# A minibinder against a bacterial CSD domain-containing protein

Target, a bacterial cold-shock domain (CSD) protein: MPKGTIRRLMDRGFGFIKTEQEEDLFFHRNDIEGVEFNSLNEGQEVEFERGQGRDGRPAAVKVRLAQPEGE

Starting minibinder, 85 residues: SEEEEIIIVKVRNIRFLSEDIIKGERKATERVKNRLLIIISRLQKYVKDPELKRLYDKLKNEGLSKEIAKELHKFILKRYPKYLQ

The two are predicted to dock like this:
């Protein structure tokens, strides 16, 4: 599963995931699974699938908190 | 608005990349330069800012360095603060 770290959460209901890519991945609150957007914190590790973003921006869908390593 | 969200995302991605380069957390490679150029070019469709155009040209002609990353970072913070809140 692709993984990344939440770099920024916006009060407007979207955020950014830092990954190995050259550009952070955008995600919308409607594309989160298993938790509420307001319960997320910057620095948390997440799993996701790559999606197509508006205006050519890289985006993530099916975003969820990553399981701890060694599970 | 939809347009405002697009501008916020682009402005923040420029800031993130420039910060990562300034901090040494990302190498100033040709790939990163090209991604910055693309993001800035797309941002220019929504903002008419001659200084942004000048920085685009400077980045394209001179390449990516910590010095140019600092210049771009400072410009974004000064010129587009409302999109960084």
């Amino acid at each position: 599963m692709p993984k990344g770290t939440i770099r920024r959460l916006m009060d407007r209901g979207f955020g950014f995931i830092k990954t190995e890519q050259e550009e952070d991945l955008f995600f919308h609150r409607n594309d989160i699974e298993g938790v509420e957007f307001n319960s997320l914190n910057e620095g948390q590790e997440v799993e996701f699938e790559r999606g197509q973003g508006r205006d050519g921006r890289p985006a993530a869908v099916k975003v969820r908190l990553a399981q701890p390593e060694g599970e | 608005s939809e347009e405002e969200e697009i501008i916020i995302v682009k402005v923040r991605n420029i800031r993130f990349l420039s910060e990562d380069i300034i901090k040494g957390e990302r190498k100033a490679t040709e790939r990163v330069k090209n991604r910055l150029l693309i993001i800035i070019s797309r941002l220019q469709k929504y903002v008419k800012d001659p200084e942004l155009k000048r920085l685009y040209d400077k980045l394209k002609n001179e390449g990516l360095s910590k010095e140019i990353a600092k210049e771009l970072h400072k410009f974004i913070l000064k010129r587009y603060p409302k999109y960084l809140q």

The site centres on strands exposing the target's M10, F14, F16 and F26. Around them lie its basic R7, R8, R12, R54 and R57, and its acidic loop residues E22, E23, D24 and D55. The binder meets this surface mainly through helix 1, while helix 2 reaches target E22 and E23.

All structures and binding outcomes here are computed predictions, with no experimental measurement behind them. Each design is built on the running best, initially the starting sequence, and compared with it.

## Helix 1 and nearby positions

E2P + F16E replaces binder E2, a loop residue salt-bridged to target R54, and binder F16, which rests from helix 1 against target R7, F16 and D24. Predicted affinity is lower. The model cannot place this binder reliably; either the lost charge pair or the lost ring could be responsible.

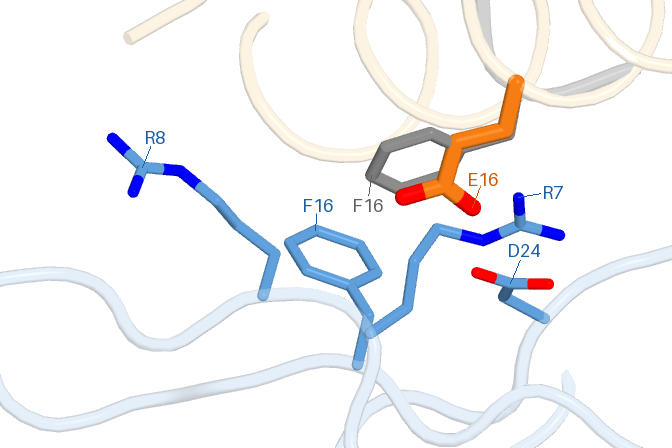
F16E overlaid on the earlier pose, with the old side chain gray, the new one orange, and target R7, R8, F16 and D24 blue. These views use one predicted model apiece and draw its polar contacts as dashes; the description keeps to bonds found in a majority of the models.

E2Q + E4R alters two binder glutamates: E2, paired with target R54, and E4 in helix 1, paired with target R12. The combination is predicted to be deleterious. Its binding geometry is uncertain, but giving up two acids that face arginines plausibly weakens attraction.

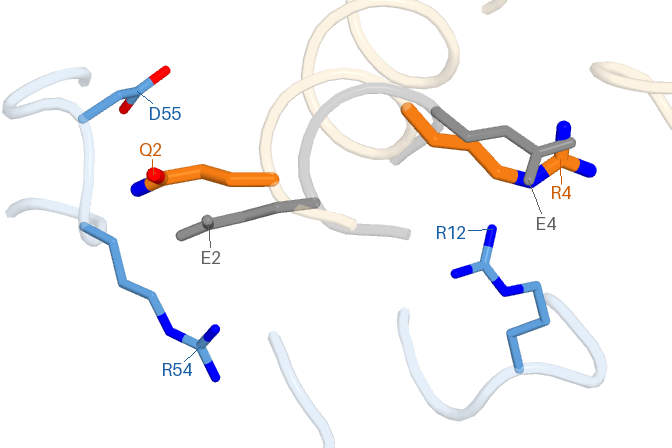
E4R and E2Q beside target R12, R54 and D55.

F16M exchanges the binder's ring against target R7, F16 and D24 for a flexible, nonpolar chain. This is expected to reduce affinity. No dependable pose emerges, suggesting that hydrophobicity alone cannot replace a flat aromatic face here.

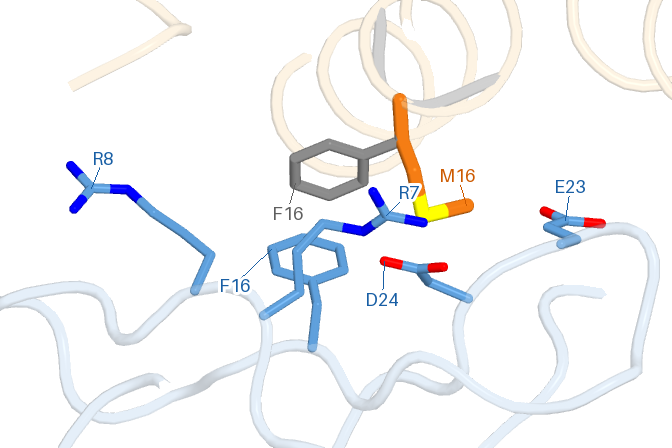
F16M overlaid on the earlier pose, near target R7, F16 and D24.

F16K + R42N puts lysine at that same position and replaces binder R42 in helix 2, which only grazes target D55 and G56. By the model, this design is less likely to bind. Its contacts are unresolved, though lysine probably fits poorly beside target R7.

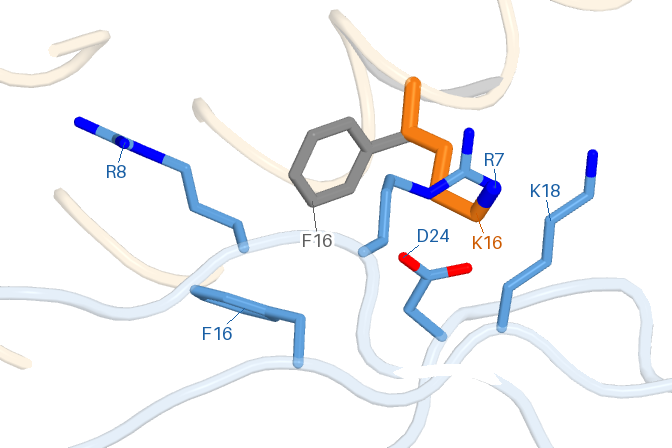
F16K superimposed on the earlier pose, with target R7, F16 and D24.

D20W places a bulky ring in helix 1, where binder D20 forms a salt bridge with target R7. The change is predicted to be damaging. The binder has no clear placement, perhaps because that bridge helps hold this end of the helix.

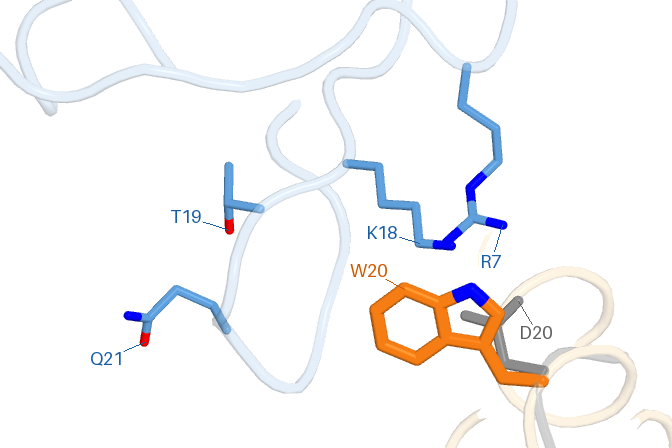
D20W overlaid on the earlier pose, near target R7, K18 and Q21.

D20Y offers target R7 a smaller, hydroxyl-bearing ring in place of the aspartate. Predicted affinity falls, again without a reliable pose. Both results suggest that an aromatic cannot substitute for this small acid.

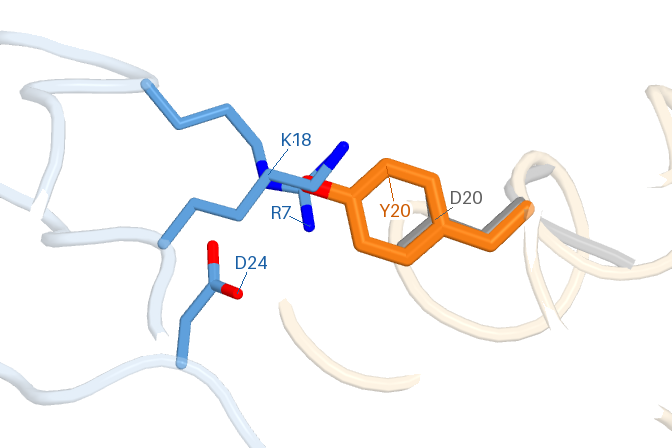
D20Y superimposed on the earlier pose, with target R7, K18 and D24.

E4K reverses the binder charge paired with target R12. The model rates this as deleterious and leaves the pose uncertain. As with E4R, an attraction probably becomes a repulsion.

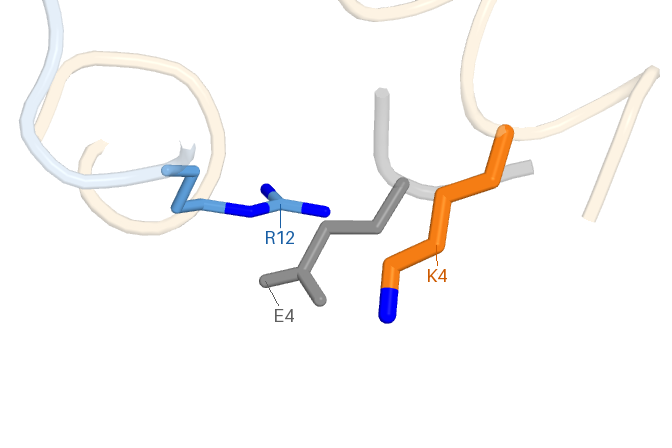
E4K next to target R12.

N13H changes a helix 1 residue that touches and hydrogen-bonds to target E23. It is predicted to be neutral and is not kept. The binder shifts, so its H13 meets target F16 and hydrogen-bonds to target R57. Binder R12 gains a salt bridge to target D11, while binder E4 loses its own to target R12. Gains and losses may cancel.

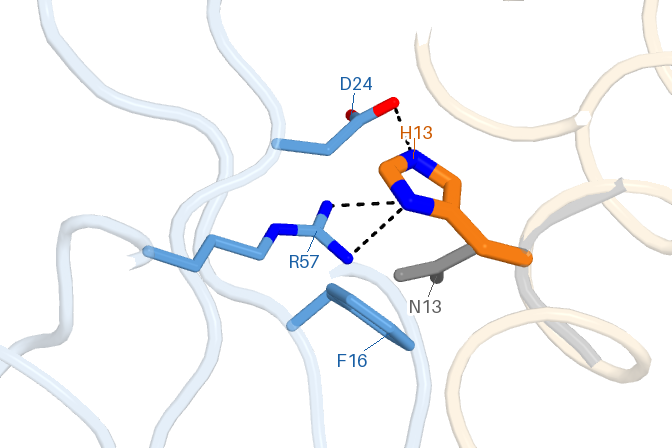
N13H with target F16, D24 and R57, the old binder overlaid on the new pose.

F16I + Y46F sets a branched chain where binder F16 meets target R7, F16 and D24, and removes the hydroxyl from binder Y46, which brushes target D55 from helix 2. Lower affinity is expected. The model finds no convincing arrangement, consistent with a need for the ring at binder position 16, although Y46F may contribute.

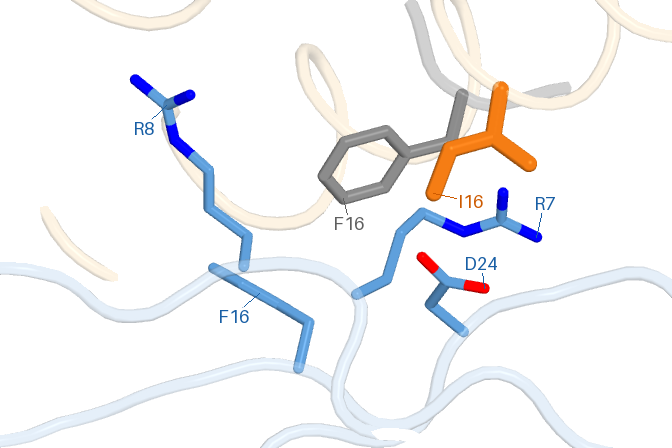
F16I among target R7, R8, F16 and D24.

V9T + F16M combines the methionine change with a hydroxyl at binder V9, which lies against target F16, F26 and R57. The pair is predicted to be damaging, and its placement is unclear. Since F16M is unfavorable alone, threonine's effect cannot be separated.

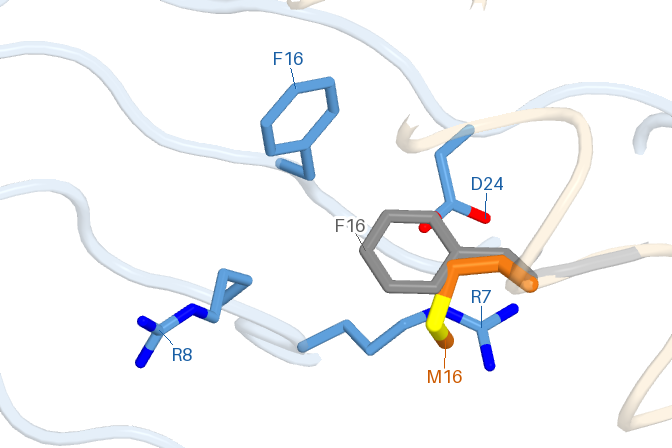
F16M laid over the earlier pose, beside target R7, R8, F16 and D24.

E5Y + R31K involves both helices. Binder E5 touches target F14 and F26 and pairs with target R54 and R57, while binder R31 leans on target E22. The changes are predicted to be tolerated, with no gain, so the starting design remains the running best. Binder Y5 retains the aromatic contacts without the salt bridges, and a new bridge from binder K31 to target E22 may compensate.

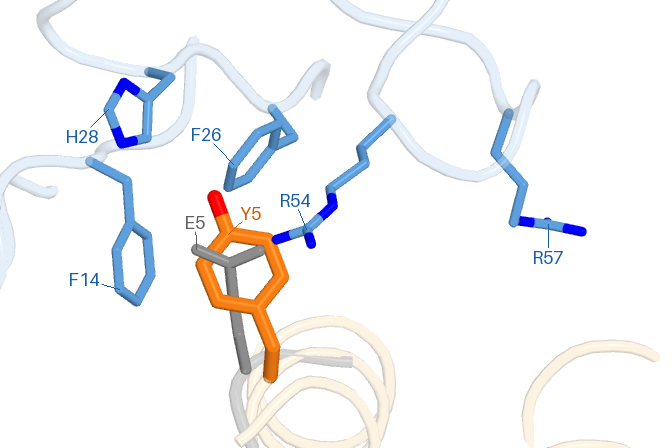
E5Y with target F14, F26, R54 and R57.

R12F replaces a helix 1 arginine that lies against target R8, M10 and F16, its charge close to that of target R8. Predicted affinity is much higher, and this design becomes the running best. Binder F12 keeps the same partners, and binder N13 gains a hydrogen bond to the backbone of target D24, though some packing near the binder's N-terminus is lost. The ring probably relieves repulsion while suiting the nonpolar surface of target M10 and F16.

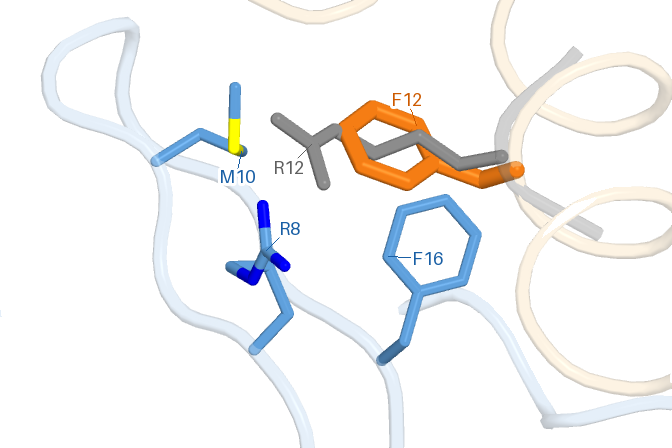
R12F against target R8, M10 and F16.

## Helix 2 and the charged rim

R31L + R42E changes two helix 2 arginines. In the running best, binder R31 forms a salt bridge with target E22, and binder R42 sits near the like-charged target R57. The design is expected to have reduced affinity. Binder L31 still touches target E22 but cannot pair with its charge, and binder E42 finds no lasting partner. The missing bridge may explain this, along with lost packing between binder E5 and target F26.

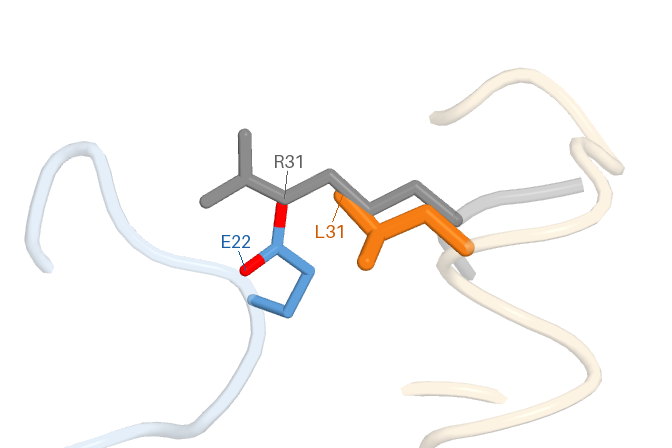
R31L beside target E22.

R31E + Q44E reverses the charge facing target E22 and adds an acid at binder Q44, a helix 2 position without a stable target contact. Binding is less likely, by the model. Binder E31 stays against target E22, presumably repelling it, and binder E44 remains unengaged. Binder N13 and L17 also lose contacts with the target's acidic loop.

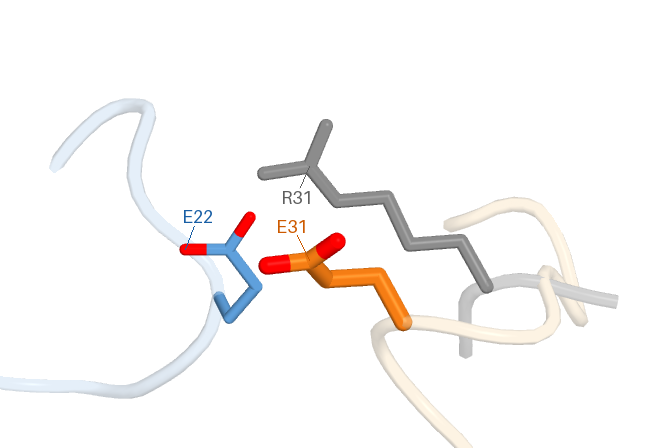
R31E facing target E22.

R26N + R42Y replaces two binder arginines near like charges: loop residue R26 by target R7, and R42 by target R57. The pair is predicted to be strongly deleterious. Binder N26 makes no persistent contact, binder Y42 only skims target R57, and binder E5 leaves target F26. These contacts do not explain so large a drop.

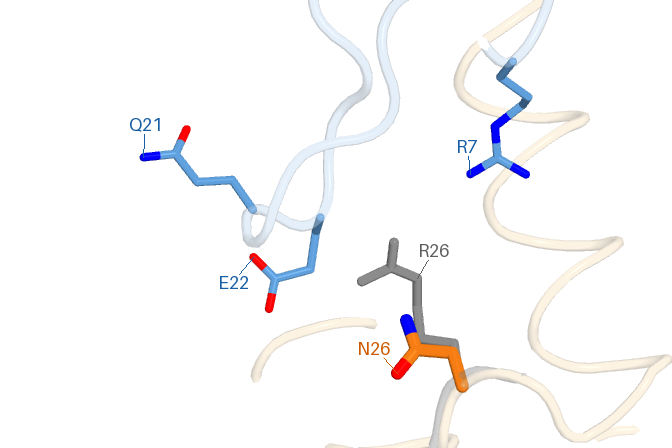
R26N near target R7, Q21 and E22.

R15V + R35A shortens binder R15, in helix 1 near the positive target R8, and binder R35, in helix 2, which touches target E22 and forms a salt bridge with target E23. Together they are expected to enhance affinity, and both are kept. Binder V15 has no regular target contact, while binder A35 retains only the contact with target E22. Relief of repulsion near target R8 may outweigh the lost bridge, but neither change is tested alone.

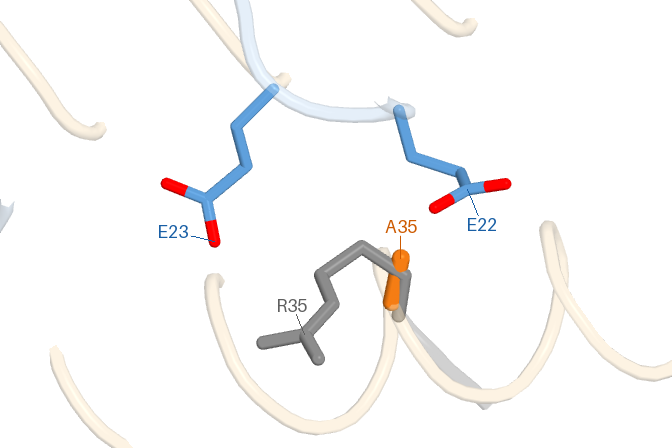
R35A beside target E22 and E23.

## The whole interface

The best design overall is R12F + R15V + R35A, with a confidently modelled interface and much higher predicted affinity than the start.

Its sequence: SEEEEIIIVKVFNIVFLSEDIIKGERKATERVKNALLIIISRLQKYVKDPELKRLYDKLKNEGLSKEIAKELHKFILKRYPKYLQ

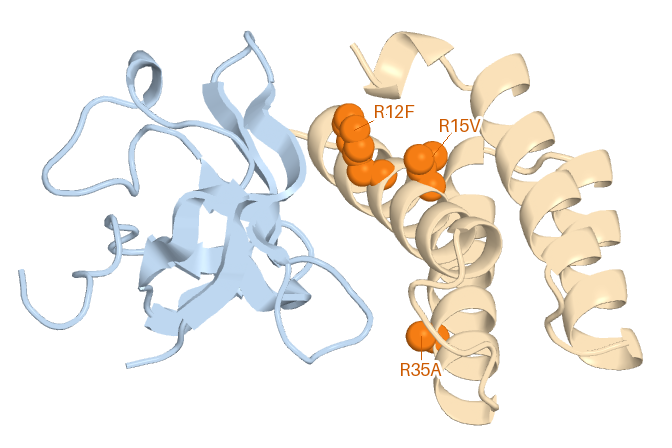
The final complex, with the target pale blue, the binder pale orange and the changed side chains as orange spheres.

The predictions favor a nonpolar face on helix 1, with binder I8, V9, F12 and F16 covering the target's strands. Phenylalanine at binder position 12 is the clearest gain, and every design that replaces binder F16 has lower predicted affinity.

Around this core, they favor complementary charges: binder E4 opposite target R12, binder D20 opposite target R7, and a basic residue at binder position 31 opposite target E22. Small neutral residues at binder positions 15 and 35 are favored as a pair, while positions 5 and 13 appear more permissive.

The model argues against reversing those charge pairs or pressing an arginine against target R8. It also discourages removing arginines indiscriminately: binder R26 and R42 both sit near like charges, yet replacing them together sharply lowers predicted affinity.